Student: The target is 6-carboxy-5,6,7,8-tetrahydropterin synthase from Eubacteriales: MYRLTVIKRFAAAHRLVNYQGQCARLHGHTWTVEVSVGGEKLDSCGMLIDFRALKELVGKIVGELDHSYLNDLHPFNELNFNPTAENLARHIFYKLKSLLPPDLTMSEVRVWESPDVCASYREDVIP

The starting nanobody, numbered sequentially like the target, is: ELQLVESGGGLVQAGGSLTVSCAASGRNISDFVLGWSRQAPGKERELVAVIHPPDFANYADTVKGRFTISRDNAKNTLYLQMNSLKPEDTAMYYCAAFEWGSPGWDYWGQGTQVTVSG

Predicted complex (target, then binder):
Amino acid sequence: MYRLTVIKRFAAAHRLVNYQGQCARLHGHTWTVEVSVGGEKLDSCGMLIDFRALKELVGKIVGELDHSYLNDLHPFNELNFNPTAENLARHIFYKLKSLLPPDLTMSEVRVWESPDVCASYREDVIP
Amino acid sequence: ELQLVESGGGLVQAGGSLTVSCAASGRNISDFVLGWSRQAPGKERELVAVIHPPDFANYADTVKGRFTISRDNAKNTLYLQMNSLKPEDTAMYYCAAFEWGSPGWDYWGQGTQVTVSG
């Protein structure tokens, strides 16, 4: 199985509701998003998918978040659903999963709130 | 085009339980974030539950611990299990759906009435 990884960045503000601490106040980050996809079948050029096509797809999803206040965007504007790195990673994972070509599978999404910390999401294989 | 049809509403005694269902057609519910809203007479529509992929649920404080949202992708159906019902839960219950990145709820059912007596 081959695995391809694309990294994109976006700038957005957020805050955490019902939270005690500095993150309860409005603040911004440059978010780094690392997307990994997998597959087994190469095309006639020996590629799983063209990196330009993969970067464009990831860029479309990440671009919906760029230059925004995340708490005002669906789904984070409902029922105090906090835009944490964990929720962003899951959100991006399933959005991209719905758009992938059938020959590709989602492997993992990692979201870096800062250079030092990230949250990741992947589906585990159920025994 | 996604179409949503609710069923399972009715009259129930306070403290009782009821499950309402939302049958979807035209598109697979797996493509959507799904939710239940309710509207009591003379009040604004209130979102009570949302289910995010894969099955992460959020609830309004007024229903936490009493209501459970779930879905069955194979049956293309959304559910709301309502336990420990109160007269204040009397409302028309609507299922709704949106695609990720949408500015609002794109699709709505016509509603099913839930009436809690006592």
């Amino acid at each position: 199985m081959y695995r391809l990884t694309v990294i994109k960045r976006f700038a957005a503000a957020h805050r955490l509701v019902n939270y005690q601490g500095q993150c309860a106040r409005l603040h911004g980050h440059t978010w780094t998003v690392e997307v990994s996809v997998g597959g087994e079948k190469l095309d006639s050029c020996g590629m799983l998918i063209d990196f330009r096509a993969l970067k464009e797809l990831v860029g479309k999803i990440v671009g919906e978040l760029d230059h925004s206040y995340l708490n005002d965007l669906h789904p984070f504007n409902e029922l105090n659903f906090n835009p944490t790195a964990e929720n962003l990673a899951r959100h991006i994972f399933y959005k991209l999963k719905s758009l992938l070509p059938p020959d590709l599978t989602m492997s993992e999404v990692r979201v870096w709130e800062s250079p030092d910390v990230c949250a990741s999401y992947r589906e585990d294989v159920i025994p | 085009e996604l179409q949503l049809v609710e069923s399972g509403g009715g009259l129930v005694q306070a403290g009782g339980s009821l499950t309402v269902s939302c049958a979807a057609s035209g598109r697979n519910i797996s493509d959507f974030v799904l939710g239940w809203s309710r509207q009591a007479p003379g009040k604004e529509r209130e979102l009570v539950a949302v289910i995010h992929p894969p099955d992460f649920a959020n609830y309004a404080d007024t229903v936490k611990g009493r209501f459970t949202i779930s879905r069955d992708n194979a049956k293309n159906t959304l559910y709301l299990q309502m336990n420990s019902l109160k007269p204040e839960d009397t409302a028309m219950y609507y299922c709704a759906a949106f695609e990720w990145g949408s500015p609002g709820w794109d699709y709505w059912g016509q509603g099913t009435q839930v009436t809690v007596s006592g």

All structures here are computed models, and the binding outcomes are predictions drawn from them, not measurements.

The first mutant is p.Asn58Ser, in CDR2, where the binder's asparagine rests against target Leu79. Is it predicted to bind more strongly than our template, the starting design?

Tutor: No, about equally, so the template stays. Serine still meets Leu79, which suggests a small side chain suffices. Binder His52 gains packing and a hydrogen bond with target His91, and binder Trp100 reaches target Leu65, without net benefit.

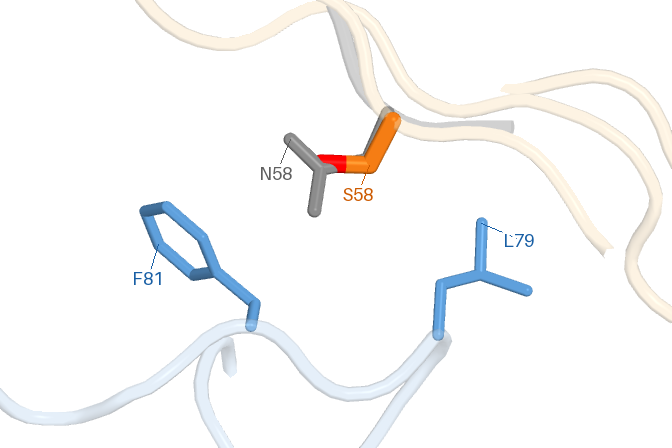
The p.Asn58Ser change beside target Leu79 and Phe81, with the old side chain gray, the new one orange and target residues blue. In every panel, a dashed line is a polar contact in that particular model; the discussion ignores those that don't recur across predictions.

Student: In CDR3, Ser102 makes a backbone hydrogen bond to target His74, which binder Pro103 only grazes. Is it correct that p.Ser102Asn/p.Pro103Asn outperforms the template in predicted binding?

Tutor: Incorrect; they are on par, and neither change is kept. Neither asparagine holds a steady target contact, so the old contacts probably contribute little.

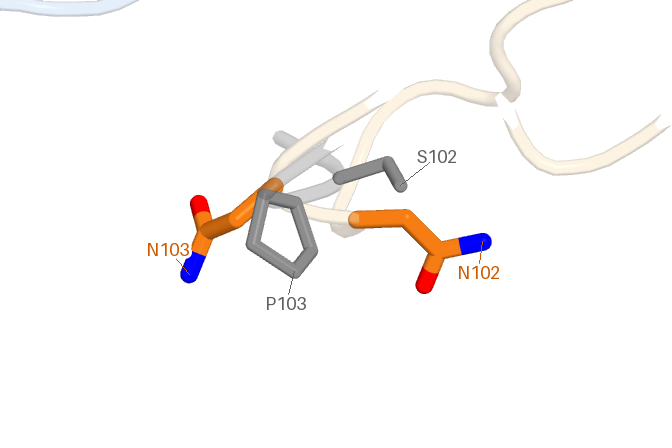
The p.Ser102Asn/p.Pro103Asn changes, with the old binder laid onto the new pose and no target residue near enough to draw.

Student: Back at binder Asn58, against target Leu79, does p.Asn58Trp hurt or help predicted binding?

Tutor: It hurts, and the mutant cannot be placed reliably on the target. Since asparagine and serine both fit, tryptophan may be too bulky.

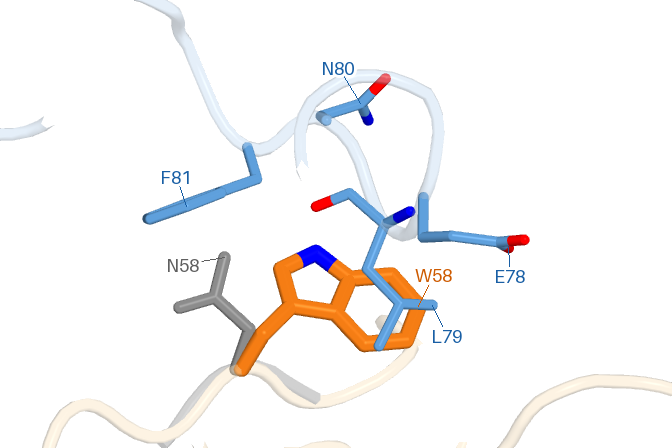
The p.Asn58Trp mutant laid onto the earlier pose, with target Glu78, Leu79, Asn80 and Phe81.

Student: Gly101 in CDR3 just brushes target Glu64. What is the net effect of p.Gly101Phe?

Tutor: A large predicted gain in binding, making this the template. The ring settles among target Ile61, Leu65, His91 and Ile92 from helices and Pro75 and Phe76 from a loop, while the backbone hydrogen-bonds to that of target His74. Phenylalanine probably fills a mostly hydrophobic pocket that glycine leaves empty. Binder His52 and Pro53 also gain contact with target His91, and binder Glu99 forms a salt bridge with target Lys95.

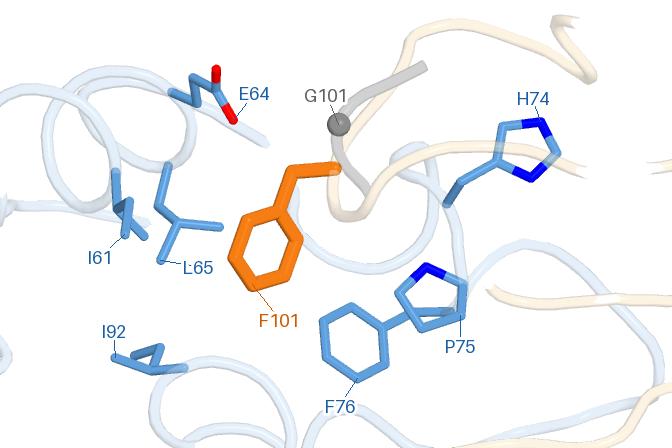
The p.Gly101Phe change with target Ile61, Glu64, Leu65, His74, Pro75, Phe76 and Ile92.

Student: True or false: p.Phe101Arg, replacing the ring in that pocket, weakens predicted binding.

Tutor: True, greatly. No dependable pose emerges, but a likely reason is the cost of burying a charge among nonpolar side chains.

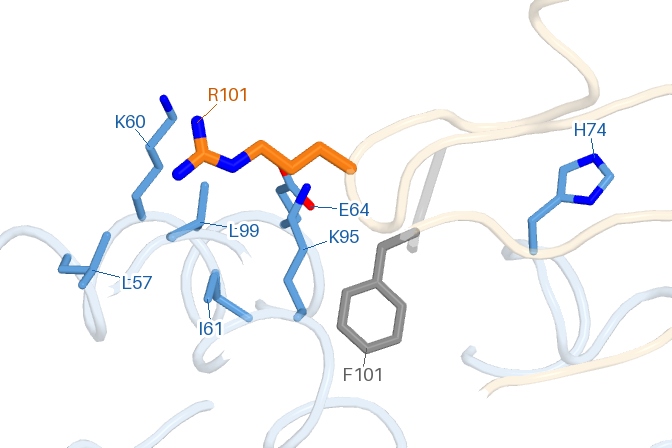
The p.Phe101Arg mutant laid onto the earlier pose, near target Lys60, Ile61, Glu64, His74 and Lys95.

Student: My colleague expects p.Phe101Ser, in the same pocket, to bind more poorly than the template. Is that so?

Tutor: Yes, far more poorly in the prediction. Serine merely skims target Glu64 and Lys95, and the added His91 contacts and the salt bridge disappear. It seems too small and polar to replace the ring, so Phe101 stays.

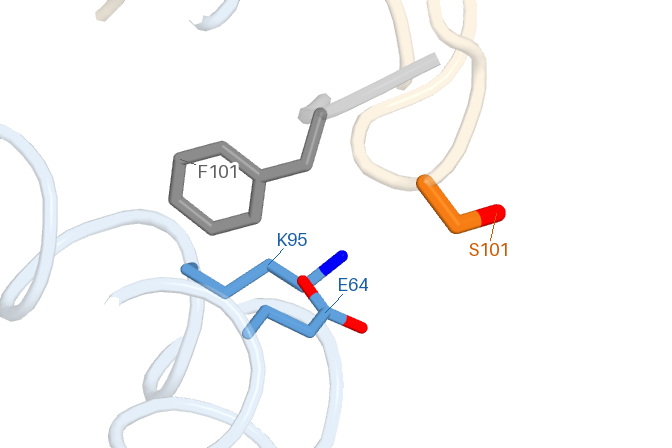
The p.Phe101Ser change near target Glu64 and Lys95, with the old binder laid onto the new pose.

Student: In CDR2, His52 touches target Pro75, Phe81 and His91, and Pro54 touches target Arg90 and Tyr94. Is p.His52Asp/p.Pro54Tyr a stronger predicted binder than the template?

Tutor: No, much weaker, with no trustworthy pose. Aspartate may be poorly hydrated among those rings, and tyrosine may crowd or reshape the loop, but their effects cannot be separated.

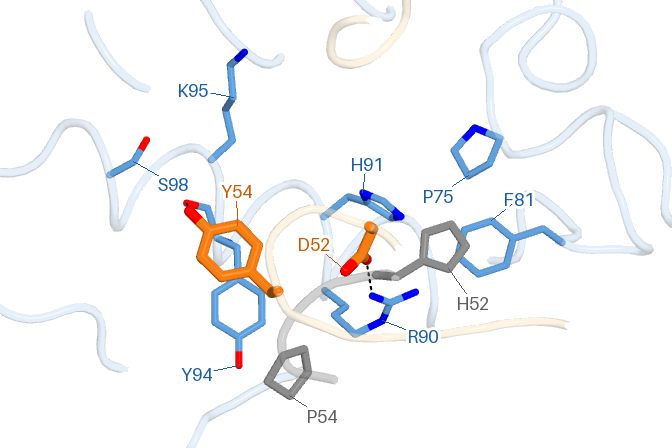
The p.His52Asp/p.Pro54Tyr changes with target Pro75, Phe81, Arg90, His91 and Tyr94.

Student: Is it correct that p.Pro54Glu, changing only the proline against target Arg90 and Tyr94, outperforms the template?

Tutor: Incorrect; it is predicted to underperform. Glutamate touches and hydrogen-bonds to Tyr94, and binder Trp100 also reaches that tyrosine. However, the Arg90 contact goes, and the new negative charge sits near target Glu123. Repulsion and the loss of proline's rigidity may outweigh the added bond.

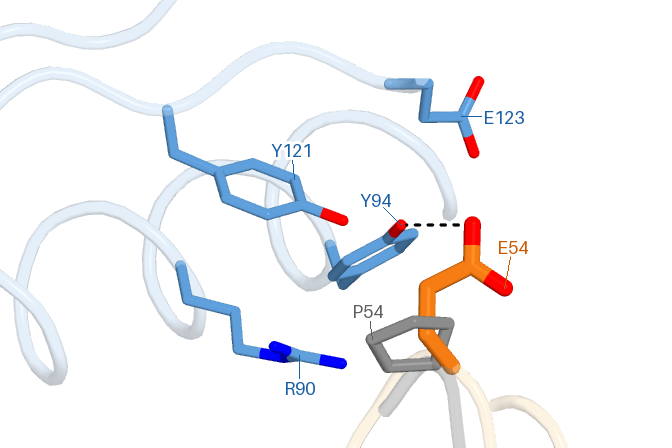
The p.Pro54Glu change with target Arg90, Tyr94, Tyr121 and Glu123.

Student: Binder Pro53 lies against target His91 and Tyr94 and makes a backbone hydrogen bond to target Arg90. Say whether p.Pro53Asp hurts or helps.

Tutor: It hurts predicted binding. The hydrogen bond and Tyr94 contact survive, and binder Trp100 again reaches Tyr94, but position 53 loses His91. Proline's nonpolar ring probably suits this aromatic helix face better than a carboxylate does.

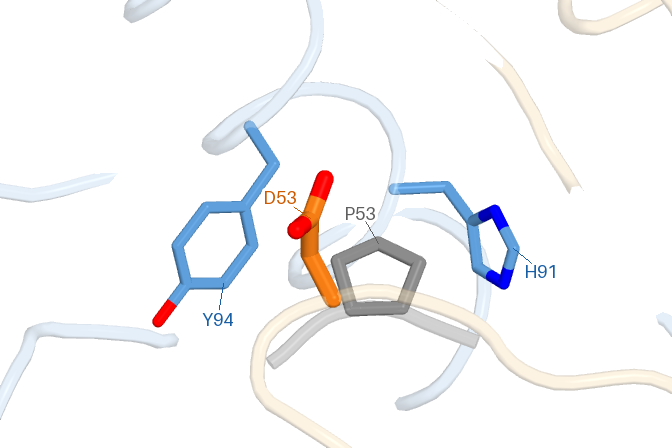
The p.Pro53Asp change with target His91 and Tyr94.

Student: What is the net effect of p.His52Val, at the binder histidine touching target Pro75, Phe81 and His91?

Tutor: A net loss in predicted binding. Valine keeps all three partners, but other contacts shift. Some appear, such as binder Val33 with target Pro75, while binder Pro53, Pro54 and Phe98 lose target His91, Arg90 and Pro75, respectively. Histidine's flat, polar ring may seat the surrounding loops better.

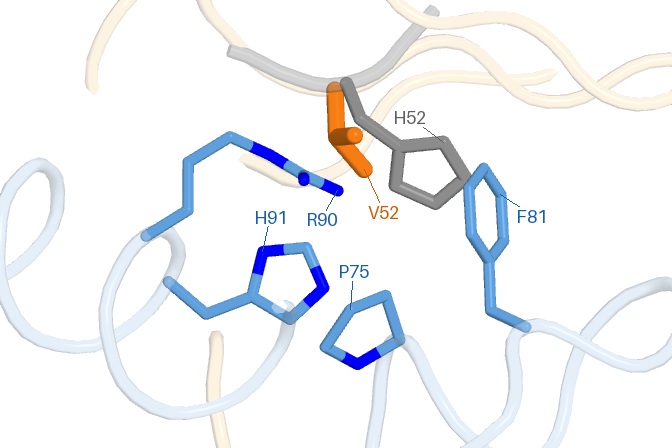
The p.His52Val change with target Pro75, Phe81, Arg90 and His91.

Student: Binder Phe56 in CDR2 leans on target Arg90, and binder Glu99 in CDR3 forms the salt bridge with target Lys95. True or false: p.Phe56Gln/p.Glu99Gln weakens predicted binding.

Tutor: False; modelled binding strengthens, and both changes enter the template. Gln56 hydrogen-bonds to Arg90, while Gln99 hardly reaches Lys95. An amide may suit arginine better than a ring does here, and the salt bridge appears dispensable, but neither change can be credited alone.

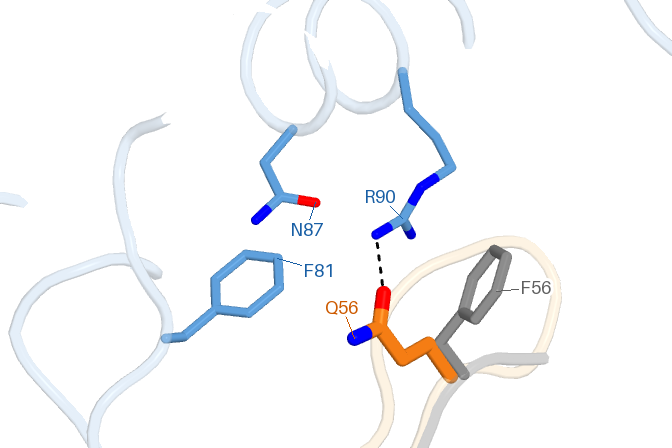
The p.Phe56Gln change with target Phe81, Asn87 and Arg90.

Student: Asp31 in CDR1 contacts target Ser98. Is my colleague right to expect poorer binding from p.Asp31Thr?

Tutor: No, it is predicted to bind more strongly and becomes the template. Threonine lies against target Tyr94, Lys97 and Ser98, although binder Pro53 loses target His91. A neutral side chain with a methyl group probably packs along this helix more readily than a strongly hydrated aspartate.

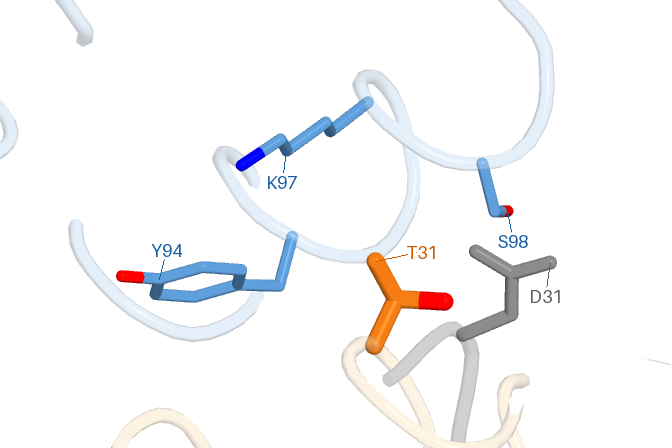
The p.Asp31Thr change near target Tyr94, Lys97 and Ser98, with the old binder laid onto the new pose.

Student: Phe98 in CDR3 rests on target His74 and Pro75. Is p.Phe98Asp a stronger predicted binder than the template?

Tutor: Yes, stronger, and it is carried forward. Aspartate still touches His74, adds a hydrogen bond to it and forms a salt bridge with target Lys95. These two polar partners plausibly repay the cost of bringing a charge into the interface. Binder Val33 now meets target His74 and Pro75, while binder Thr31 leaves target Ser98.

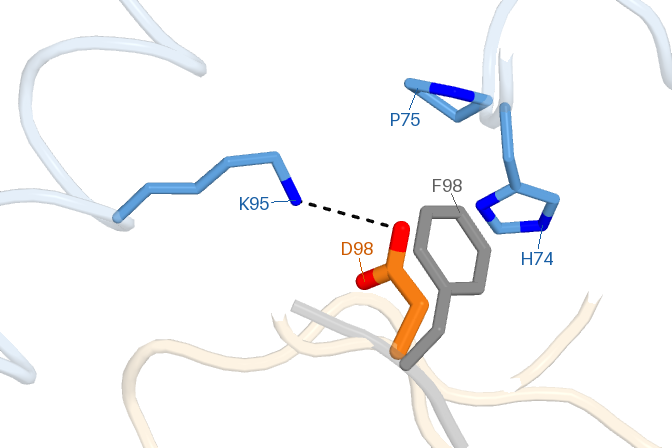
The p.Phe98Asp change with target His74, Pro75 and Lys95.

Student: Besides its pocket contacts, binder Phe101 now touches target Glu64 and Lys95, with backbone hydrogen bonds to target Glu64 and His74. Is it correct that p.Phe101Leu outperforms the template?

Tutor: Incorrect; its predicted binding is weaker. Leucine keeps the His74 bond but packs only against target Glu64, Leu65 and Leu73. Binder Trp100 also loses target Ile61, Glu64 and Leu99, and a few gains in CDR1 and CDR2 do not compensate. The pocket seems to need the ring's size and shape as well as its hydrophobicity.

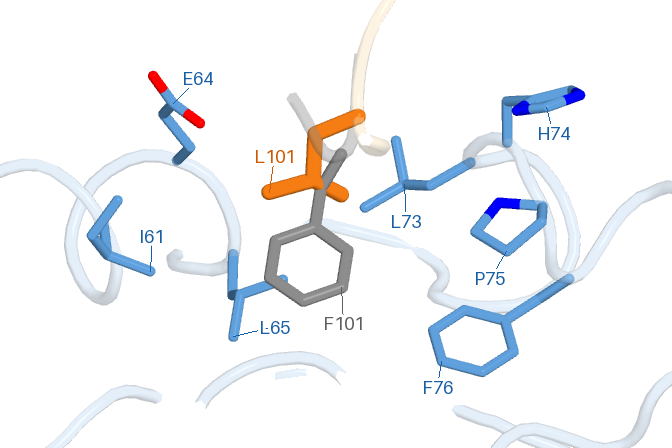
The p.Phe101Leu change with target Ile61, Glu64, Leu65, Leu73, His74, Pro75 and Phe76.

Student: Binder His52 still touches target Pro75, Phe81 and His91, and now hydrogen-bonds to His91. Binder Ser102 grazes target Glu64 and His74. Does p.His52Phe/p.Ser102Gln hurt or help?

Tutor: It hurts predicted binding. Phe52 keeps the packing without the hydrogen bond, and Gln102 stays peripheral. Binder Asn58 gains a hydrogen bond to the backbone of target Leu79, and binder Trp100 reaches target Lys60. Losing histidine's polarity is a plausible cause that also fits the valine mutant, but Gln102 could contribute.

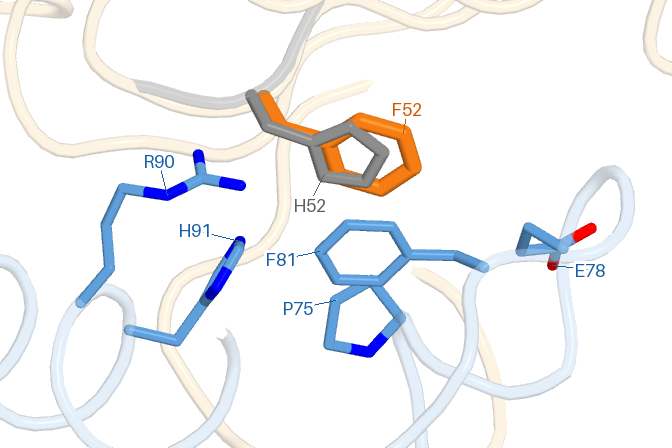
The p.His52Phe change with target Pro75, Glu78, Phe81, Arg90 and His91.

Student: What is the net effect of p.Phe101Ile, replacing the binder's ring between the target's helices and loop?

Tutor: A large net loss in predicted binding. Isoleucine makes no lasting target contact, and other contacts reshuffle, with binder Val33 losing target His74 and binder Trp100 losing target Glu64. Unlike leucine, it branches right beside the backbone, which may hinder entry into the pocket.

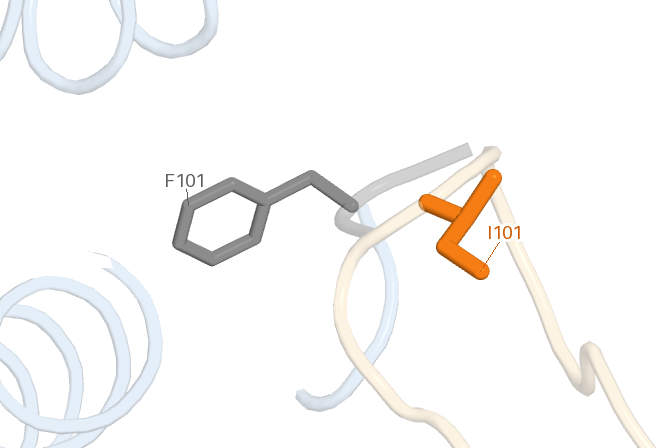
The p.Phe101Ile change, with the old binder laid onto the new pose and no target residue near enough to draw.

Student: Binder Pro54 now touches only target Tyr94. My colleague expects p.Pro54Met to bind more poorly than the template. Do you agree?

Tutor: Yes, the prediction supports your colleague. Methionine keeps Tyr94, and binder Ser102 gains a backbone hydrogen bond to target Glu64, so the contacts do not explain the loss. As with glutamate, the loop may miss proline's rigidity.

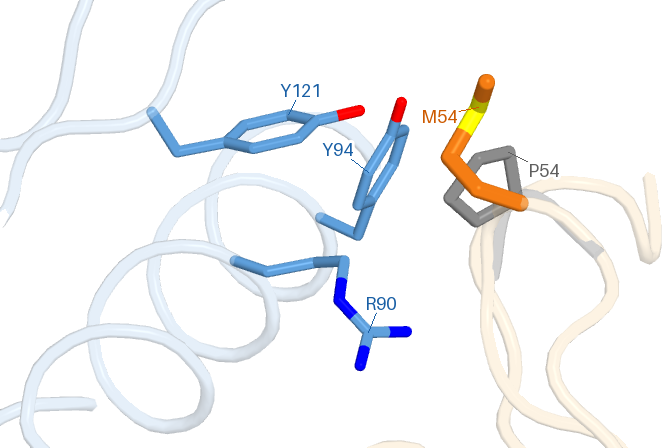
The p.Pro54Met change with target Arg90, Tyr94 and Tyr121.

Student: Which design ranks best overall?

Tutor: The template carrying p.Asp31Thr/p.Phe56Gln/p.Phe98Asp/p.Glu99Gln/p.Gly101Phe. It is predicted to bind far better than the start, with a confidently modelled interface. Its sequence is: ELQLVESGGGLVQAGGSLTVSCAASGRNISTFVLGWSRQAPGKERELVAVIHPPDQANYADTVKGRFTISRDNAKNTLYLQMNSLKPEDTAMYYCAADQWFSPGWDYWGQGTQVTVSG

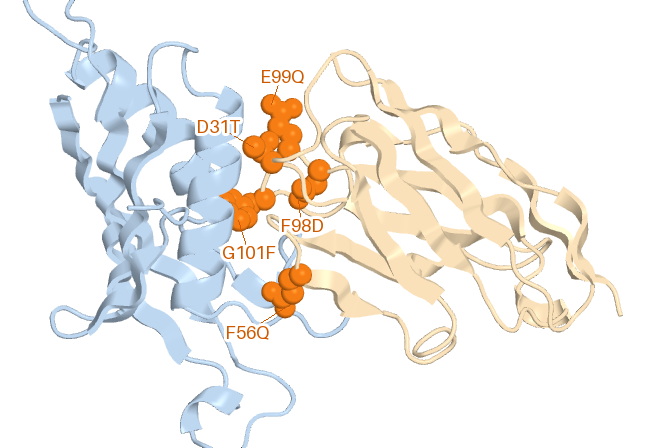
The whole final complex, with the target pale blue, the binder pale orange and side chains that differ from the start as orange spheres.

Student: What does this target want from a binder?

Tutor: Above all, the predictions favor phenylalanine at binder position 101, in the pocket lined by target Ile61, Leu65, Pro75, Phe76, His91 and Ile92, with binder Trp100 packed alongside. Around it they favor aspartate at 98 for target His74 and Lys95, and threonine at 31 for target Tyr94 and Lys97. In CDR2 they favor histidine at 52 beside target His91, prolines at 53 and 54 against target Tyr94, and a small side chain at 58 by target Leu79. Glutamine at 56, facing target Arg90, is supported only together with glutamine at 99.

They argue against small, charged or branched aliphatic residues at 101, tryptophan at 58, and replacing His52 or either CDR2 proline. Negative charge is favored at 98, where it finds complementary partners, but is best avoided at 31, 53 and 54, along the target helix bearing Tyr94.